Q: The target is a bacterial cysteine-rich domain-containing protein, or possibly one domain of it: MAIINFSKWAKVTAPLKGLKVAPYYGCQLVRPDGFDDPESPHSLDELVASLGADVVSWPLKARCCGSSLVMSEPELALELINKLLRNAQENGAQCLVTPCPLCQINLDAYQSQVNSRFKTRYNLPVLFLTQLMGIALGIAPDALGLQRNIVSPMRVLAPYL

The starting binder is a 73-residue minibinder: GLSEEELFEELKKYESFQELLELAEEFAKEGDERVYYNFQSAAAVAAAMVERGLDPEEFLEFMKEEFEFMRNN

Computed backbone of the complex, before any changes:
Amino acid sequence: MAIINFSKWAKVTAPLKGLKVAPYYGCQLVRPDGFDDPESPHSLDELVASLGADVVSWPLKARCCGSSLVMSEPELALELINKLLRNAQENGAQCLVTPCPLCQINLDAYQSQVNSRFKTRYNLPVLFLTQLMGIALGIAPDALGLQRNIVSPMRVLAPYL
Amino acid sequence: GLSEEELFEELKKYESFQELLELAEEFAKEGDERVYYNFQSAAAVAAAMVERGLDPEEFLEFMKEEFEFMRNN
């Protein structure tokens, strides 16, 4: 099932011009019924572009976030998160977006631990896909739960609110 | 236009929305409130579709599948 058709589901009234968004496919590509081609994923990129955002090209967009390892292999999970955050940031991302609820939580919630463990200063908002879509639709931040994100997206998103 | 409560009742007519809500509540009951907040934003987008006269069914089905994958892993 492809998500490429989301533009017919959402009428963009607040285009995200200038917002540099790194699409993150992560766990979608390792599951049997994934929504895109694991060798050449493109549908999330196209959705993000359809919202008016600048799609960040980054090599690690299809790598595992380590969410399944957090409890059993926490040091390995933090290493994976660090690599993802570094790569997205190095390629110019102002935020990440993912349709995977678990990936969103994992990349958002563990940045302070990654920073402490690896002596870094990540503060990279991680949006659930519907939060990003909602902003482009003009939906109020409270209705999108933006205040619940651990890494606050509000400074990055302010020009679009 | 429909009130927030009326939009929610309209969404409840979709089986995929009911399943999505049940999944989100299941995770919240188990102490994972962050999943419910991801559902909140999905519901807001679906409600906006309904308010604007669009059919949210394909969107809701996609969201349900994403949440189901999470429960099974």

Where do they meet?

A: The binder's third and fourth helices lie across a largely nonpolar target surface that includes W9, P101, L102, F128, T130 and M133, flanked by the target's charged R31, D108 and R148. Structures and outcomes here are computed, so each change in binding is a prediction rather than a measurement. Every design is made from the running best and compared with it.

Q: What does M49E/E58G do?

A: Predicted binding is much weaker. Binder M49 rests against target W9, whereas glutamate only grazes target F6. Binder E58 also touches W9 and forms a salt bridge with target K8, and glycine keeps neither contact. Stripping the cover from W9 is a plausible cost, and glycine may also loosen the helix.

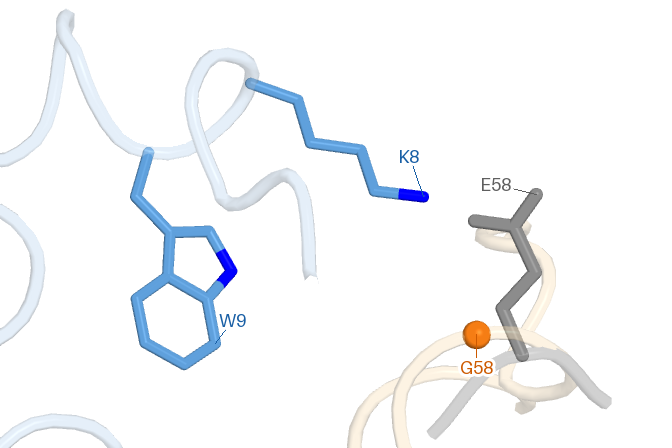
E58G near target K8 and W9, with the old side chain gray, the new one orange and target residues blue. Throughout, dashed lines are the polar contacts of just the one model drawn; the text goes by what most predictions agree on, which may be fewer bonds.

Q: How does F59N/E66D fare?

A: It is far inferior by the score. Binder F59 lies against target W9, T130 and M133, and binder E66 pairs with target R31. The mutant has no reliably predicted pose, so its contacts are unknown. Asparagine may be too small and polar for that patch, and aspartate may fall short of R31.

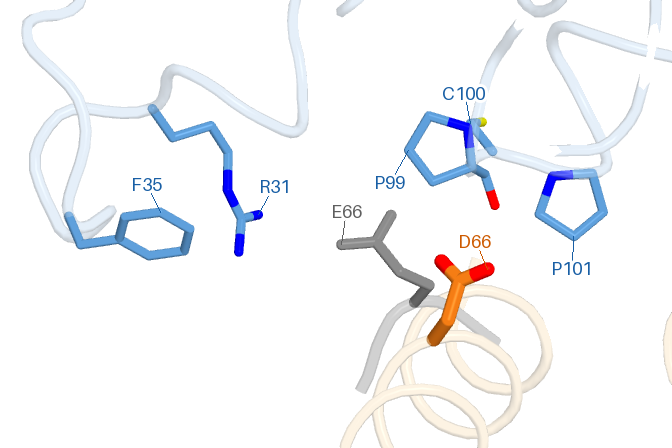
E66D with target R31, F35 and P99.

Q: And R34Q/N38Y?

A: This design is inferior by the score. At binder position 34, glutamine still touches target I105 but gives up arginine's salt bridge to target D108. At 38, tyrosine keeps asparagine's contact with target P101 and F128 but not its hydrogen bond to target Q104. Either polar loss, or the ring's bulk, could be responsible.

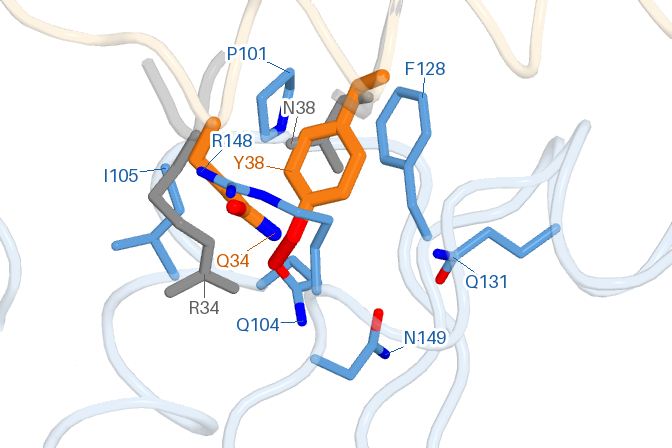
R34Q/N38Y with target P101, Q104, I105 and F128.

Q: What about Y37D/L54E?

A: Predicted binding is stronger, and this becomes the running best. Binder Y37 hydrogen-bonds to target R148, and aspartate replaces that with a salt bridge. In the binder's loop, L54 leans on target K11, while glutamate touches target A10 and hydrogen-bonds to the K11 backbone. Both acids find suitable partners, so the credit cannot be divided.

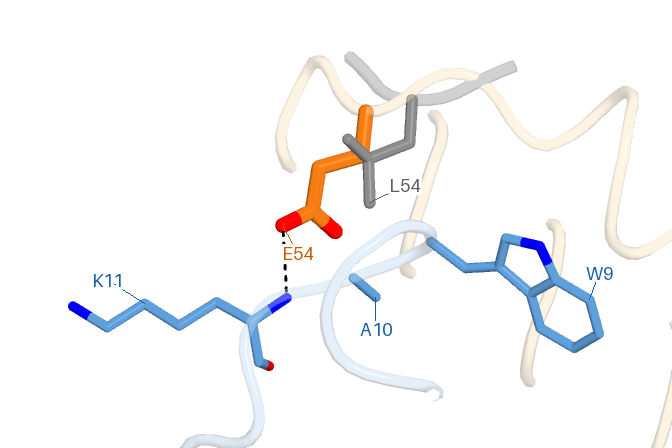
L54E beside target W9, A10 and K11.

Q: What happens with R52I/F69R?

A: The pair weakens predicted binding. Binder R52 hydrogen-bonds to the backbone of target L137, which an isoleucine side chain cannot do; it touches target W9 instead. At binder position 69, phenylalanine lies against target R31 and P32, but arginine moves to target Q28, perhaps repelled by R31. Binder E54 also loses its new contacts.

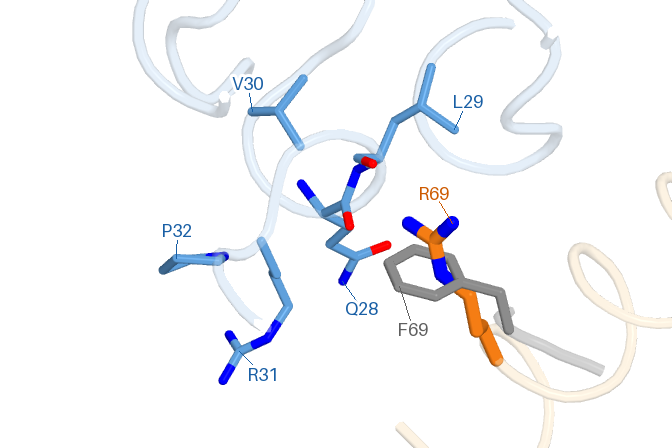
F69R with target Q28, R31 and P32.

Q: Where does F69Y/M70A come out?

A: It is superior by the score, so both mutations join Y37D/L54E in the running best. Binder Y69 stays against target R31, and binder A70 touches target P101 and L102 as methionine does. Meanwhile binder F27 and V35 reach L102, and binder R34 regains its salt bridge with target D108. The smaller alanine may let the binder settle closer, though its effect is not isolated.

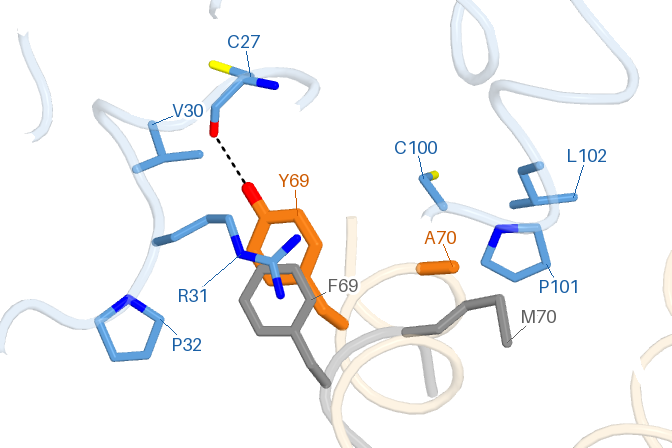
F69Y/M70A with target R31, P101 and L102.

Q: What comes of F59Y/E66Y?

A: Predicted binding is weaker. At binder position 59, tyrosine keeps target W9 and adds F6 but leaves T130 and M133. At 66, tyrosine trades the salt bridge with target R31 for contact with target L29, F35, P99 and L129 and a hydrogen bond to target S43. These gains apparently do not cover the losses, which include binder F27 and V35 leaving target L102.

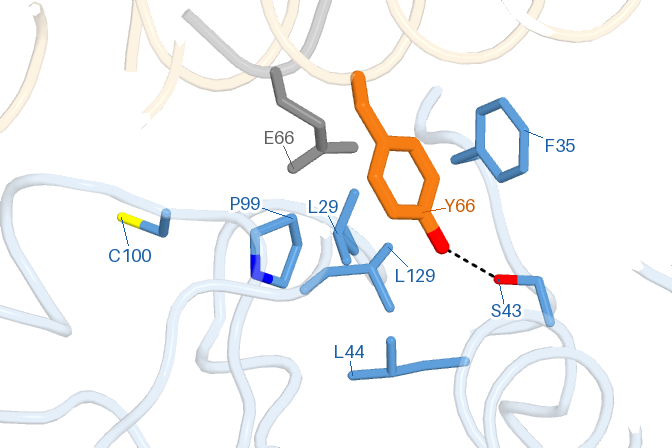
E66Y among target L29, F35, S43 and P99.

Q: And M49I/E66Y?

A: By the score, it is inferior. Binder M49 spans target W9 and A10, while the shorter, branched isoleucine reaches only W9. Binder Y66 touches target L29 and P99, again without the salt bridge to target R31. That recurring loss is a reasonable suspect, but M49I may contribute.

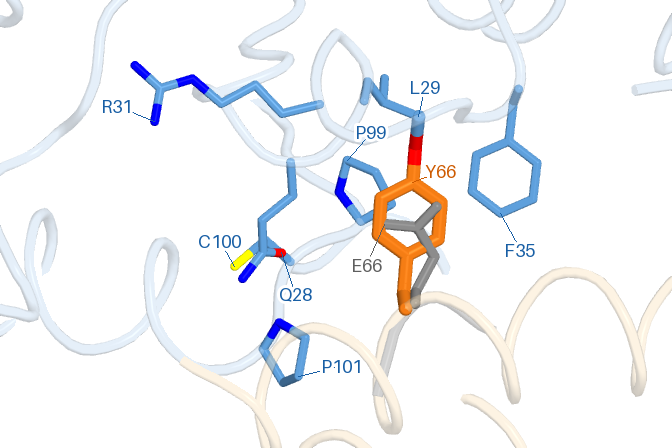
E66Y with target L29, R31 and P99.

Q: How does S41D/V45L compare?

A: It gives weaker predicted binding. Binder S41 hydrogen-bonds to target T130 and touches target L144; aspartate abandons both for a salt bridge with target R148. At binder position 45, leucine keeps valine's partners, target T130 and M133, but binder A42 loses its backbone hydrogen bond to T130. Larger side chains may prise this close-fitting stretch away.

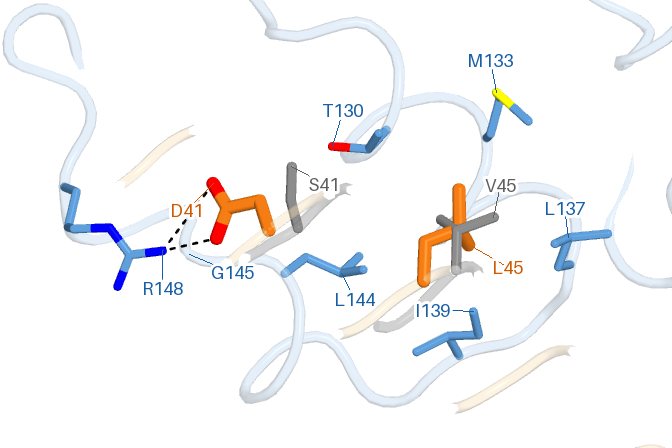
S41D/V45L with target T130, M133, L144 and R148.

Q: What does R34Y/V35M bring?

A: The result is inferior by the score. At binder position 34, tyrosine hydrogen-bonds to target Q104 and the P101 backbone but loses the salt bridge to target D108. Binder N38 loses its bonds to those same partners, so the tyrosine seems merely to displace it. At 35, methionine touches target P101 instead of valine's partners, L102 and I105.

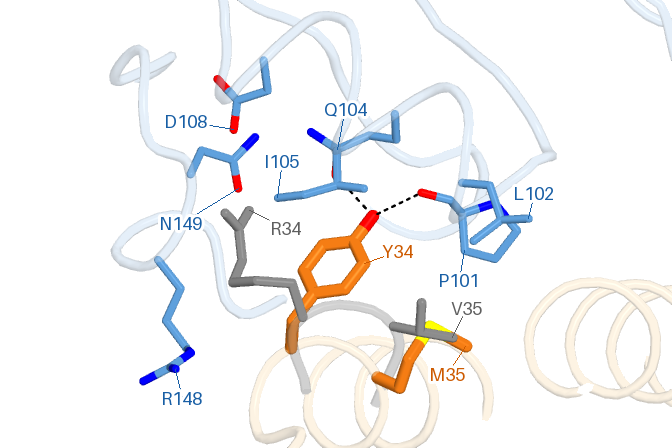
R34Y/V35M with target P101, L102, Q104, I105 and D108.

Q: And R34F/A70R?

A: Predicted binding becomes much weaker. Binder F34 retains contact with target I105 but has no charge to offer target D108. Binder R70 touches target P101 and L102 as alanine does, yet binder F27 and V35 lose L102. A long, charged side chain may crowd this nonpolar spot, adding to the cost at 34.

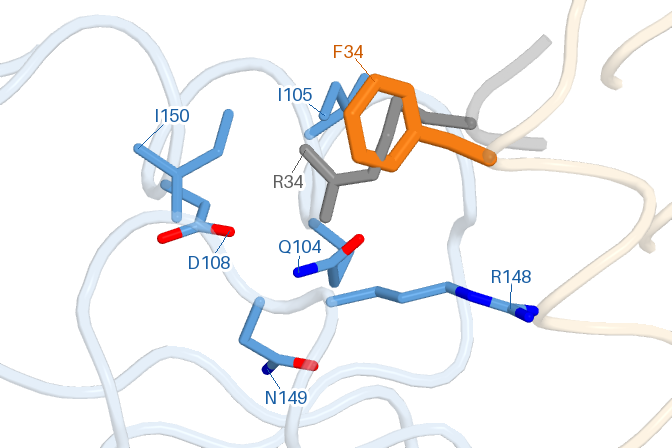
R34F with target I105 and D108.

Q: What is the effect of D32Q/Y69F?

A: Predicted binding is essentially unchanged, and the running best stays. Binder D32 has no lasting target contact, while glutamine reaches target L102. Binder F69 keeps tyrosine's contact with target R31 and adds V30, suggesting the hydroxyl matters little. Binder R34 loses its salt bridge to target D108 here too, so that loss need not always weaken predicted binding.

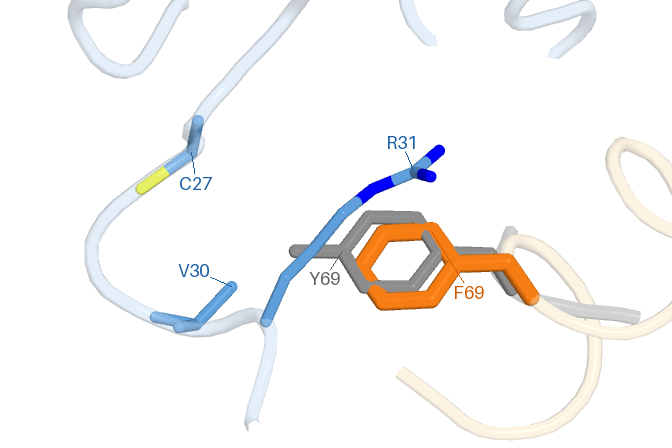
Y69F with target C27, V30 and R31.

Q: How about D37L/E66Y?

A: This design is far inferior by the score. At binder position 37, leucine touches target F128, G145 and R148 but cannot form aspartate's salt bridge with R148. Binder Y66 contacts target L29, F35, P99 and S43 in place of pairing with R31. The target's arginines thus lose their acidic partners, which probably outweighs the added nonpolar contact.

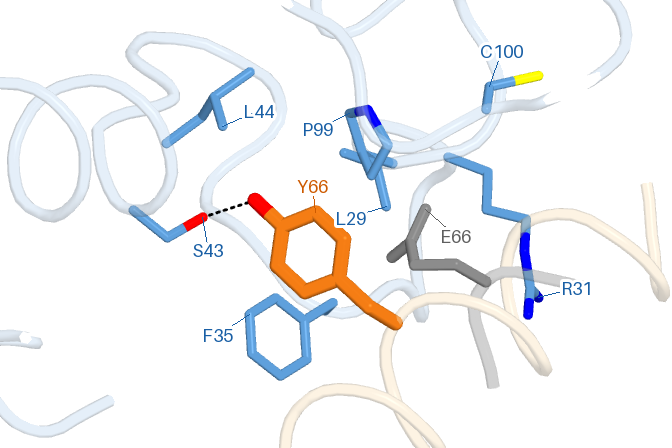
E66Y with target L29, R31, F35 and S43.

Q: What follows from N38D/Q40M?

A: The score is about level, so neither mutation is kept. At binder position 38, aspartate stays against target F128 and hydrogen-bonds to target T130, instead of to Q104 and the P101 backbone. Binder Q40 hydrogen-bonds to target R148, whereas methionine finds no stable partner. The original bonds seem replaceable, unless the mutations offset each other.

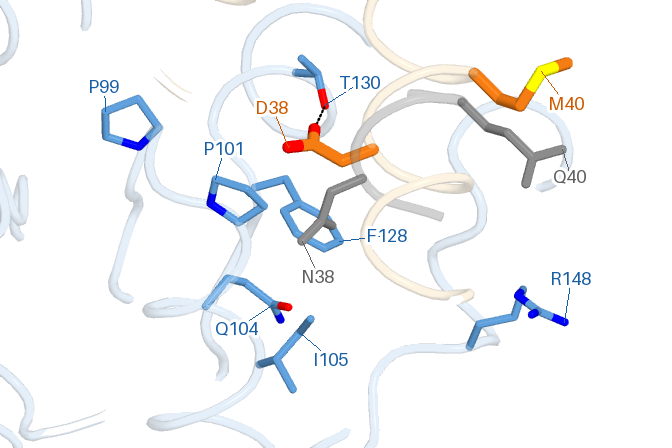
N38D/Q40M with target Q104, F128, T130 and R148.

Q: And S16A/N38Q?

A: Predicted binding hardly moves, and the running best stands. Binder position 16 makes no consistent target contact as serine or alanine. At 38, glutamine preserves asparagine's hydrogen bonds to target Q104 and the P101 backbone, along with contact to F128. The similar amide chemistry may explain the tolerance.

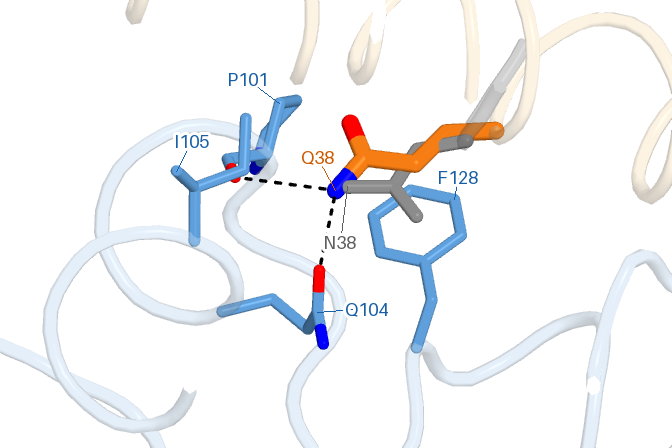
N38Q with target P101, Q104 and F128.

Q: What does E54D/F67L do?

A: It makes predicted binding much weaker. Binder E54 rests on target A10, while the shorter aspartate only skims target W9, A10 and K11. Binder F67 covers target P101 and F128, but leucine merely brushes P101. Each mutation preserves general chemistry while shortening reach, so both may leave gaps.

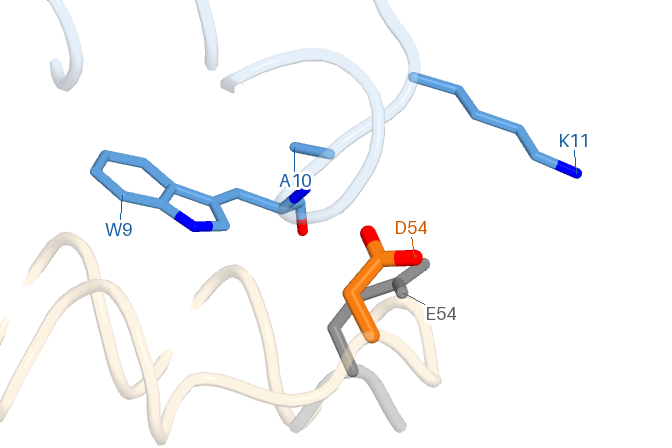
E54D near target W9, A10 and K11.

Q: How does A42N/F59L turn out?

A: It is comparable by the score and is not carried forward. At binder position 42, asparagine keeps alanine's contact and backbone hydrogen bond with target T130 and adds a side-chain bond. At 59, leucine retains phenylalanine's partners, target W9, T130 and M133. Nonpolar coverage there may matter more than an aromatic ring.

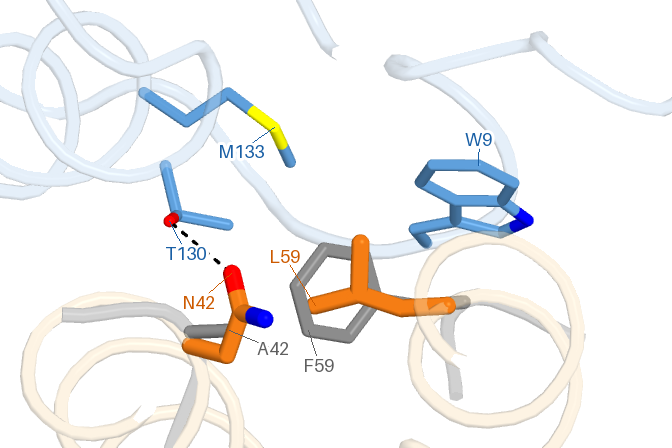
A42N/F59L with target W9, T130 and M133.

Q: Which design is best overall?

A: The one carrying Y37D/L54E/F69Y/M70A. Its predicted binding is much stronger than the starting binder's, and its interface is modelled with confidence.

Its sequence is: GLSEEELFEELKKYESFQELLELAEEFAKEGDERVYDNFQSAAAVAAAMVERGEDPEEFLEFMKEEFEYARNN

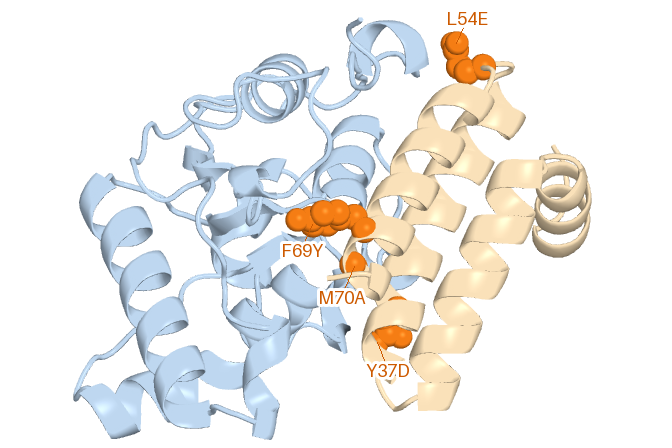
The final complex, with the target pale blue, the binder pale orange and side chains that differ from the start as orange spheres.

Q: What does this target want from a binder?

A: Mutations come in pairs, so preferences at single positions are inferences. The predictions favor a nonpolar center: binder M49 and phenylalanine or leucine at 59 against target W9, and binder F67 over target P101 and F128. They also favor a close fit, with binder S41 and V45 against target T130 and a small residue at 70 beside target L102.

Around that center, they favor binder D37 facing target R148, binder E66 facing target R31 and, less certainly, binder R34 facing target D108. Binder position 69 suits an aromatic ring, 54 a glutamate reaching toward target A10, and 52 an arginine bonding to the target's L137 backbone. Position 38 accepts asparagine, glutamine or aspartate.

The predictions argue against polar or charged residues in the nonpolar center, shorter side chains at binder positions 54 and 67, extra bulk at 41 and 70, and trading the acids at 37 and 66 for more surface contact.